# A nanobody against the helical face of a HigA antitoxin

A single tryptophan marked this site, set among aliphatic side chains and bordered by glutamates and asparagines. It belonged to a HigA family addiction module antidote protein from Alphaproteobacteria bacterium MarineAlpha3_Bin3, and the binder was a nanobody. All structures and outcomes described here were computed, and none was tested experimentally.

Target sequence: MDIFSRDVPPTHPGVILAEALENMNLKIMPAASLLGTSRQTLHKIIRGDAPITPPMALKIGTLCGNGPNLWINMQTNHDLWHEARRMRREIEGIEKAVAAR

Starting nanobody: QVQLQESGGGLVQAGGSLRLSCTYSGQDVFILALGWFRQAPGKERETVATISILGGRTQYADAVKGRFTISRDNAKDTVYLEMNSLKPEDTAVYYCASRSNPGDPRRYDNWGQGTQVTVSS

Computed backbone of the complex, before any changes:
């Protein structure tokens, strides 16, 4: 995937999770309980302020019935987009060094 | 890309029943929702029924509520529209569609070819 070809950030997986919970009629407190996490942590994930880690991806994937892959792949795509922008000069430096060899 | 294929359309008398089927397939694309839409001649395309993949929530247009049922068979990658108590105003081309983009829940990304349903009085 060309991480520089997209001018807008990929959707954070928290947006998908919020939609899923709403479609399941599952409020934040019961959802957090089922996921073995705090209300505060789940709220941060939904807002995109905390990552979906591999353990959480397994739990969310089990709750929603789709397994962990969607959750971890979306989180990774989101993180790579932001890191590529943040690290652009460093990556260009590596590219130039490789090309000069 | 999601590929969608409808079947089951046809001619039926008012009061009759019909079952539409839509098989979906695609590589590397997650589907968030599936739906049935319809368009009568000279009218805008309208939502008939939708089903979310995560959570299984269904929604129906007021005009079909109580008469139509959307359902999904996970094993066959198929979504159905069971249409009962059909009326002449249900005559339209019916489309199956999928949504993979969470940004606008009303924007469906991939569409089938459509299948004609004609209800005679």
């Amino acid at each position: 995937m060309d991480i520089f070809s997209r001018d807008v950030p990929p959707t954070h997986p928290g947006v998908i999770l919020a939609e899923a919970l709403e479609n399941m009629n599952l409020k934040i407190m019961p959802a957090a309980s089922l996921l073995g996490t705090s209300r505060q942590t789940l709220h941060k994930i939904i807002r995109g302020d905390a990552p979906i880690t591999p353990p959480m991806a397994l739990k969310i994937g089990t709750l929603c019935g789709n397994g962990p892959n969607l959750w971890i792949n979306m989180q990774t795509n989101h993180d790579l987009w932001h890191e590529a922008r943040r690290m652009r000069r460093e990556i260009e430096g590596i590219e130039k060094a490789v090309a000069a060899r | 890309q999601v590929q969608l294929q409808e079947s089951g359309g046809g001619l039926v008398q008012a009061g009759g029943s019909l079952r539409l089927s839509c098989t979906y397939s695609g590589q590397d694309v997650f589907i968030l929702a599936l739906g049935w839409f319809r368009q009568a001649p000279g009218k805008e395309r309208e939502t008939v029924a939708t089903i979310s993949i995560l959570g299984g929530r269904t929604q129906y247009a007021d005009a079909v509520k109580g008469r139509f049922t959307i359902s999904r068979d996970n094993a066959k990658d198929t979504v159905y529209l069971e249409m009962n108590s059909l009326k002449p105003e249900d005559t339209a081309v019916y489309y199956c569609a999928s949504r993979s983009n969470p940004g606008d829940p009303r924007r469906y990304d991939n569409w089938g070819q459509g299948t004609q349903v004609t209800v005679s009085s």

Numbering ran sequentially along each chain, not by an antibody scheme. At the start, the nanobody's CDR1 placed F30 against target L70 and L32 against target I16. In CDR2, L54 met the target's A20, N66 and tryptophan W71, while S52 and R57 met its N23. In CDR3, R99 formed a salt bridge with target E19, and P102 rested on target T11, V15 and I16.

Edits were always made to the nanobody, and each mutant was built on and compared with the baseline, the best design up to that point.

## CDR2 and the N23 rim

The predicted consequence of S52T/L54P/P102S was greatly strengthened binding. T52 stayed against target N23 without the serine's hydrogen bond, P54 kept A20 but traded N66 and W71 for M24 and C64, and S102 made no lasting contact. The pose shifted: binder R57 loosened from N23, D28 gained a hydrogen bond to target N73, and F30 reached I16 and A20. Better burial of F30 may have outweighed the losses, though no edit could be credited alone. All three were carried forward.

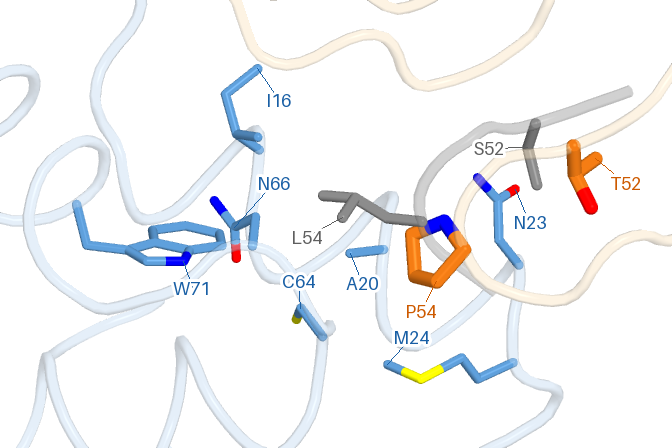
L54P and S52T near target A20, N23, M24 and C64, with old side chains gray, new ones orange and target residues blue. Dashes in these pictures mark polar contacts in a single prediction; the discussion ignores those that don't recur across predictions.

## CDR1 against I16 and L70

The F30M/L32Y/R57I mutant's predicted affinity decreased sharply, and it could not be placed reliably. In the baseline, F30 covered target I16, A20, C64, N66, L70 and W71, while L32 touched I16, E19 and A20 and hydrogen-bonded through its backbone to N23. R57 was peripheral, so the CDR1 edits seemed the likelier cause.

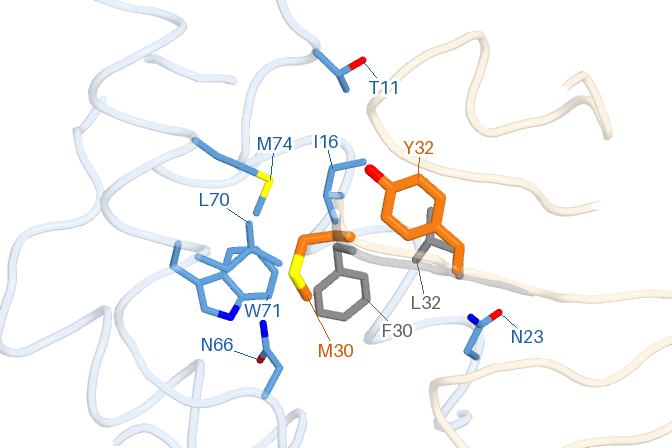
F30M and L32Y on the baseline pose, near target I16, L70 and W71.

The modelled interaction of F30L/L32Y/I53T lost much strength against the baseline, with no dependable pose. Binder I53 had bonded to target N23 through its backbone, which threonine could in principle also do. Suspicion fell more on shrinking F30 and putting a bulky phenol at 32.

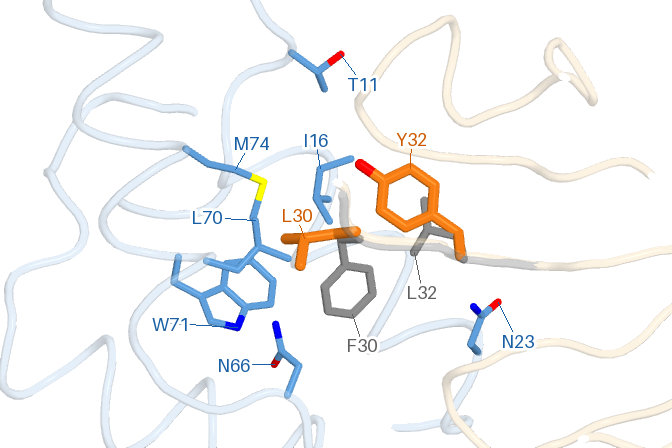
F30L and L32Y on the baseline pose, near target I16, N23 and W71.

With D28N/F30L/P105A, predicted affinity fell steeply and the placement became uncertain. The edits removed the charge from D28, the partner of target N73, took the ring from the hydrophobic patch, and trimmed P105, which had lain against target T11 and I16. Any of these might have mattered.

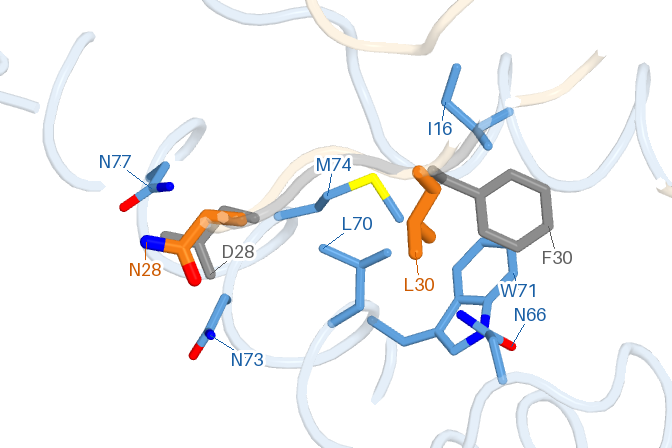
F30L and D28N on the baseline pose, near target L70, W71 and N73.

The predicted effect of F30I/P54F/S102P on affinity was beneficial. I30 kept target I16, L70 and W71, gave up A20, C64 and N66, and added M74. F54 retained A20, M24 and C64 and took up N66, while the restored P102 met V15 and I16. As the pose shifted, binder R57 returned to N23 and hydrogen-bonded to N25; D28 lost its bond to N73, and L32 lost A20 and its backbone bond. The ring at 54 plausibly covered ground vacated by the ring at 30. This mutant became the baseline.

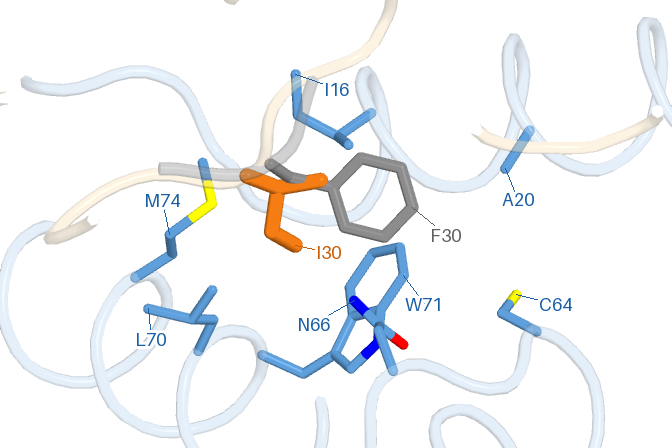
F30I among target I16, L70, W71 and M74.

## The shared surface of CDR1 and CDR2

I30M/L32H/F54N produced far looser predicted binding than the baseline, without a trustworthy pose. Polar side chains replaced both the leucine on target I16 and the phenyl ring on A20 and M24, and burying them was probably costly.

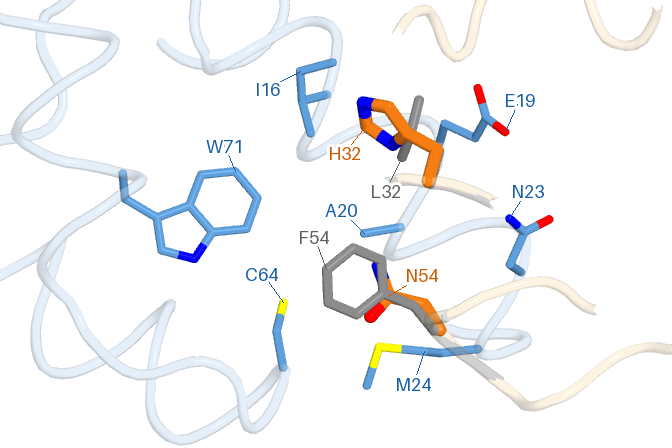
F54N and L32H on the baseline pose, near target I16, E19, A20 and M24.

The computed consequence of T52L/G55L/R57K was severely weakened binding, with no settled placement. T52 and R57 had flanked target N23, and G55 had only grazed N23 and M24. Leucines may have crowded this rim, and lysine may not have reproduced arginine's hydrogen bond to N25.

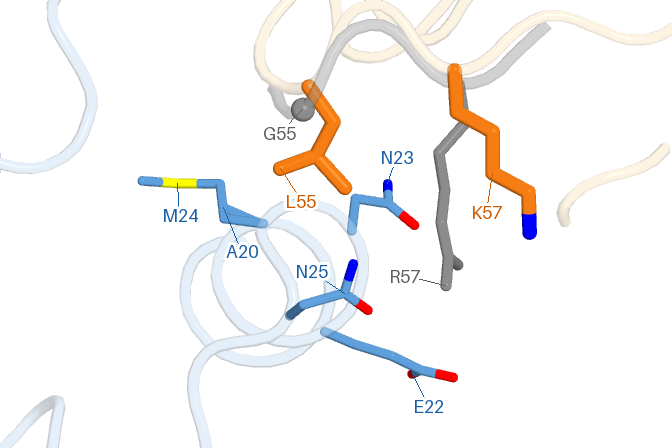
G55L and R57K on the baseline pose, near target N23, M24 and N25.

The I30Y/L32F/G55P mutant's expected affinity decreased greatly, and its pose was unreliable. Two rings replaced aliphatic side chains that shared target I16, possibly too much bulk with F54 already present. Proline may also have strained the CDR2 backbone.

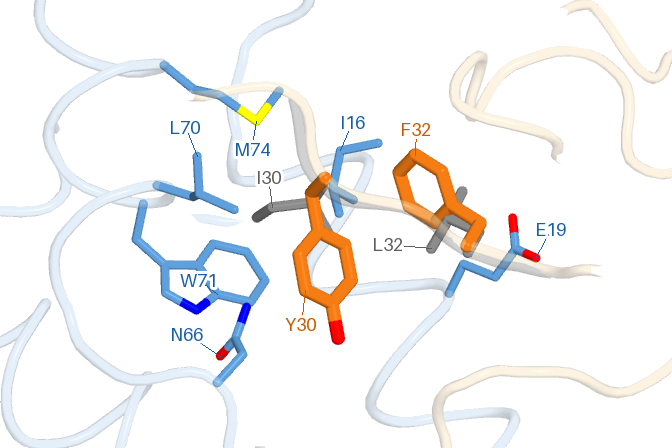
I30Y and L32F on the baseline pose, near target I16, L70 and W71.

The interaction of I30L/L32K/F54T was predicted to be much weaker than the baseline's, and no clear pose emerged. Lysine might have paired with target E19, but binder R99 already did so. The new charge beside I16 and the smaller side chain over M24 and C64 probably sacrificed nonpolar contact.

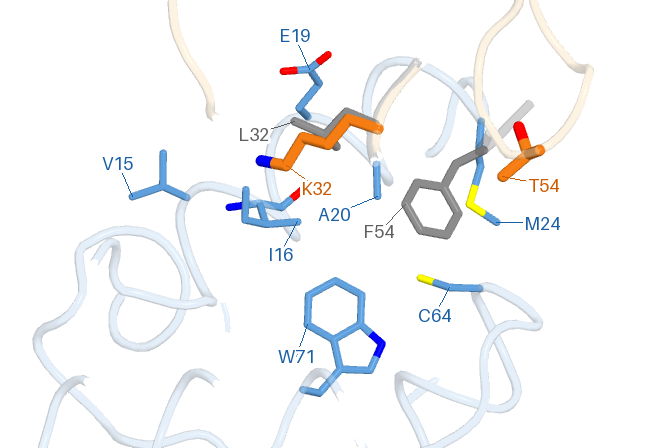
F54T and L32K on the baseline pose, near target I16, E19, M24 and C64.

With V29M/F54H/P102L, modelled affinity fell a long way and the binding mode was unresolved. V29 had only brushed target L70. Histidine offered a more polar ring to the surface around M24, and leucine gave up proline's rigidity beside V15 and I16; either could have contributed.

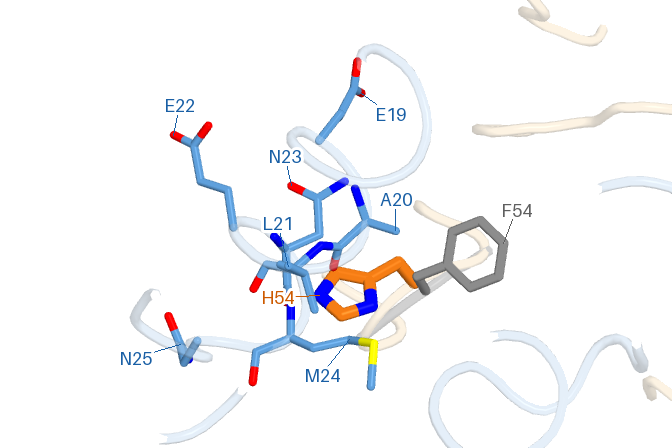
F54H on the baseline pose, near target A20, N23 and M24.

The expected effect of I30L/L32F/F54G was strongly detrimental, leaving the pose in doubt. Glycine removed the whole side chain that had covered target A20, M24, C64 and N66, and a new ring at 32 evidently did not compensate.

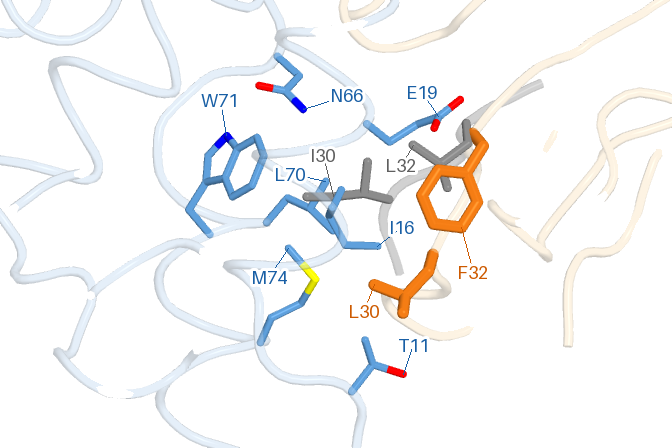
I30L and L32F near target I16, E19, L70 and W71.

L32M/T52S/G55A produced much looser computed binding, with no credible placement. These were mild changes beside target I16, E19 and N23, and S52 had been accommodated in the starting design. The contacts did not explain so large a loss.

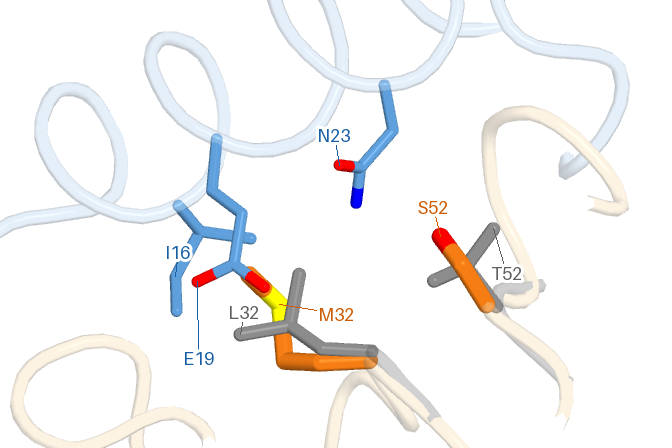
L32M and T52S on the baseline pose, near target I16, E19 and N23.

## Position 54 over M24 and C64

The predicted consequence of I30L/F54P/R99K was greatly weakened binding and an uncertain pose. P54 had served earlier, but alongside F30; here neither position carried an aromatic ring. Lysine kept the charge at 99 but may have altered the geometry of the salt bridge to target E19.

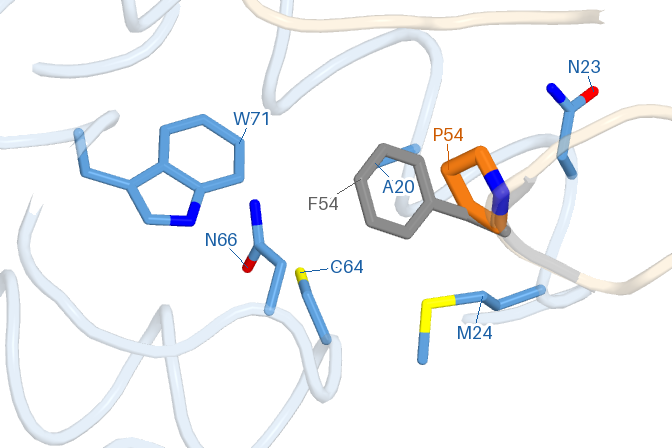
F54P on the baseline pose, near target A20, M24, C64 and N66.

The F54L/G55N/S100N mutant's modelled affinity decreased steeply, without a reliable placement. Binder G55 and S100 had made only glancing contact, the latter with target I16. Leucine, the original residue at 54, may have been too small once 30 was isoleucine, although loss of the glycine was another possibility.

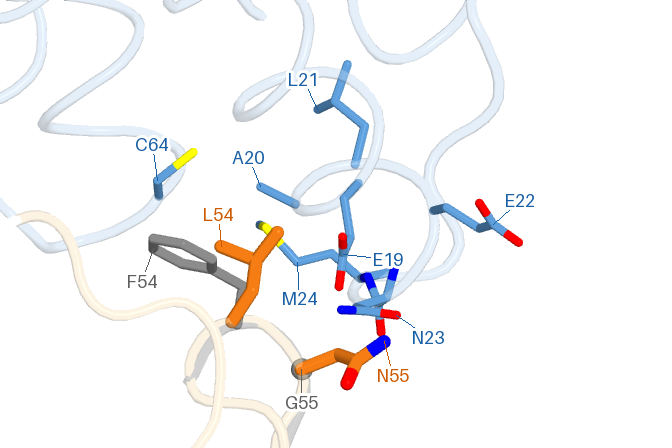
F54L and G55N on the baseline pose, near target A20, N23, M24 and C64.

The computed interaction of I30L/T52S/F54A lost considerable strength against the baseline, and its pose was doubtful. Alanine could cover little of target M24 and C64, a larger change than the reshaping beside W71 or the methyl removed beside N23.

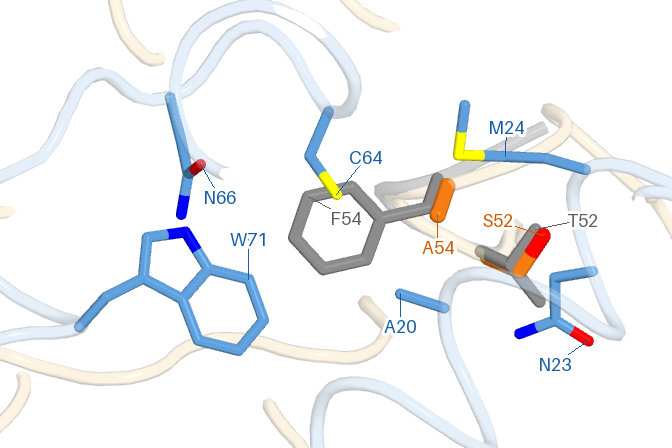
F54A and T52S on the baseline pose, near target N23, M24 and C64.

With F54S/R57Y/P102W, predicted affinity fell heavily and no dependable pose remained. The edits removed the ring over target M24, the arginine bonded to N25 and the compact proline on V15 and I16, so their separate costs were unknown.

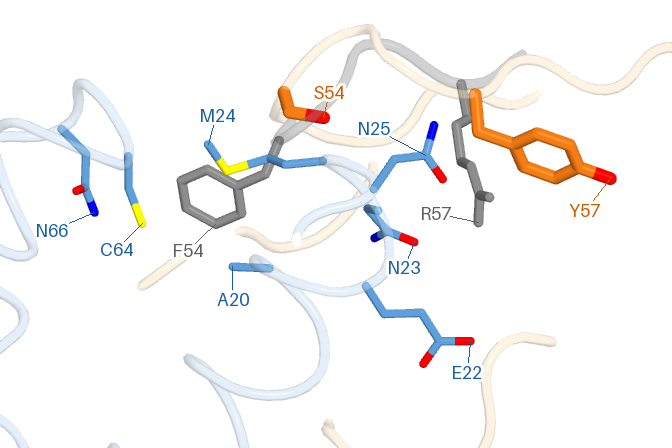
F54S and R57Y on the baseline pose, near target N23, M24 and N25.

## The interface as a whole

The best design came from F30I/P54F/S102P and differed from the start by F30I/S52T/L54F. It was predicted to bind far better than the starting nanobody, with moderate confidence in its interface.

Final nanobody: QVQLQESGGGLVQAGGSLRLSCTYSGQDVIILALGWFRQAPGKERETVATITIFGGRTQYADAVKGRFTISRDNAKDTVYLEMNSLKPEDTAVYYCASRSNPGDPRRYDNWGQGTQVTVSS

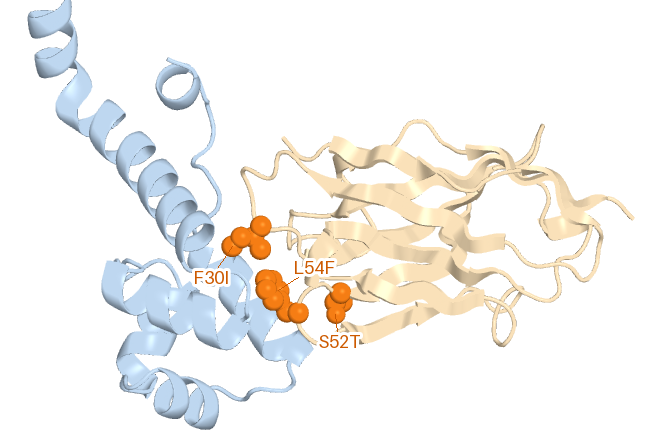
The final complex, with the target pale blue, the nanobody pale orange and side chains that differ from the start as orange spheres.

The predictions favored nonpolar cover across the center of the site: binder I30 on target I16, L70, W71 and M74, L32 on I16 beside E19, F54 on A20, M24, C64 and N66, and P102 on V15 and I16. Both improved designs had a phenylalanine at either 30 or 54, suggesting that the two positions should be chosen together. At the polar edge, the favored arrangement placed binder T52 against target N23, R57 in a hydrogen bond with N25, and R99 in a salt bridge with E19.

The predictions disfavored mutants that replaced L32, G55 or either arginine, put leucine or methionine at 30, or made position 54 polar or very small. Because every mutant carried several edits, these were warnings about combinations, and no single residue was shown to be indispensable.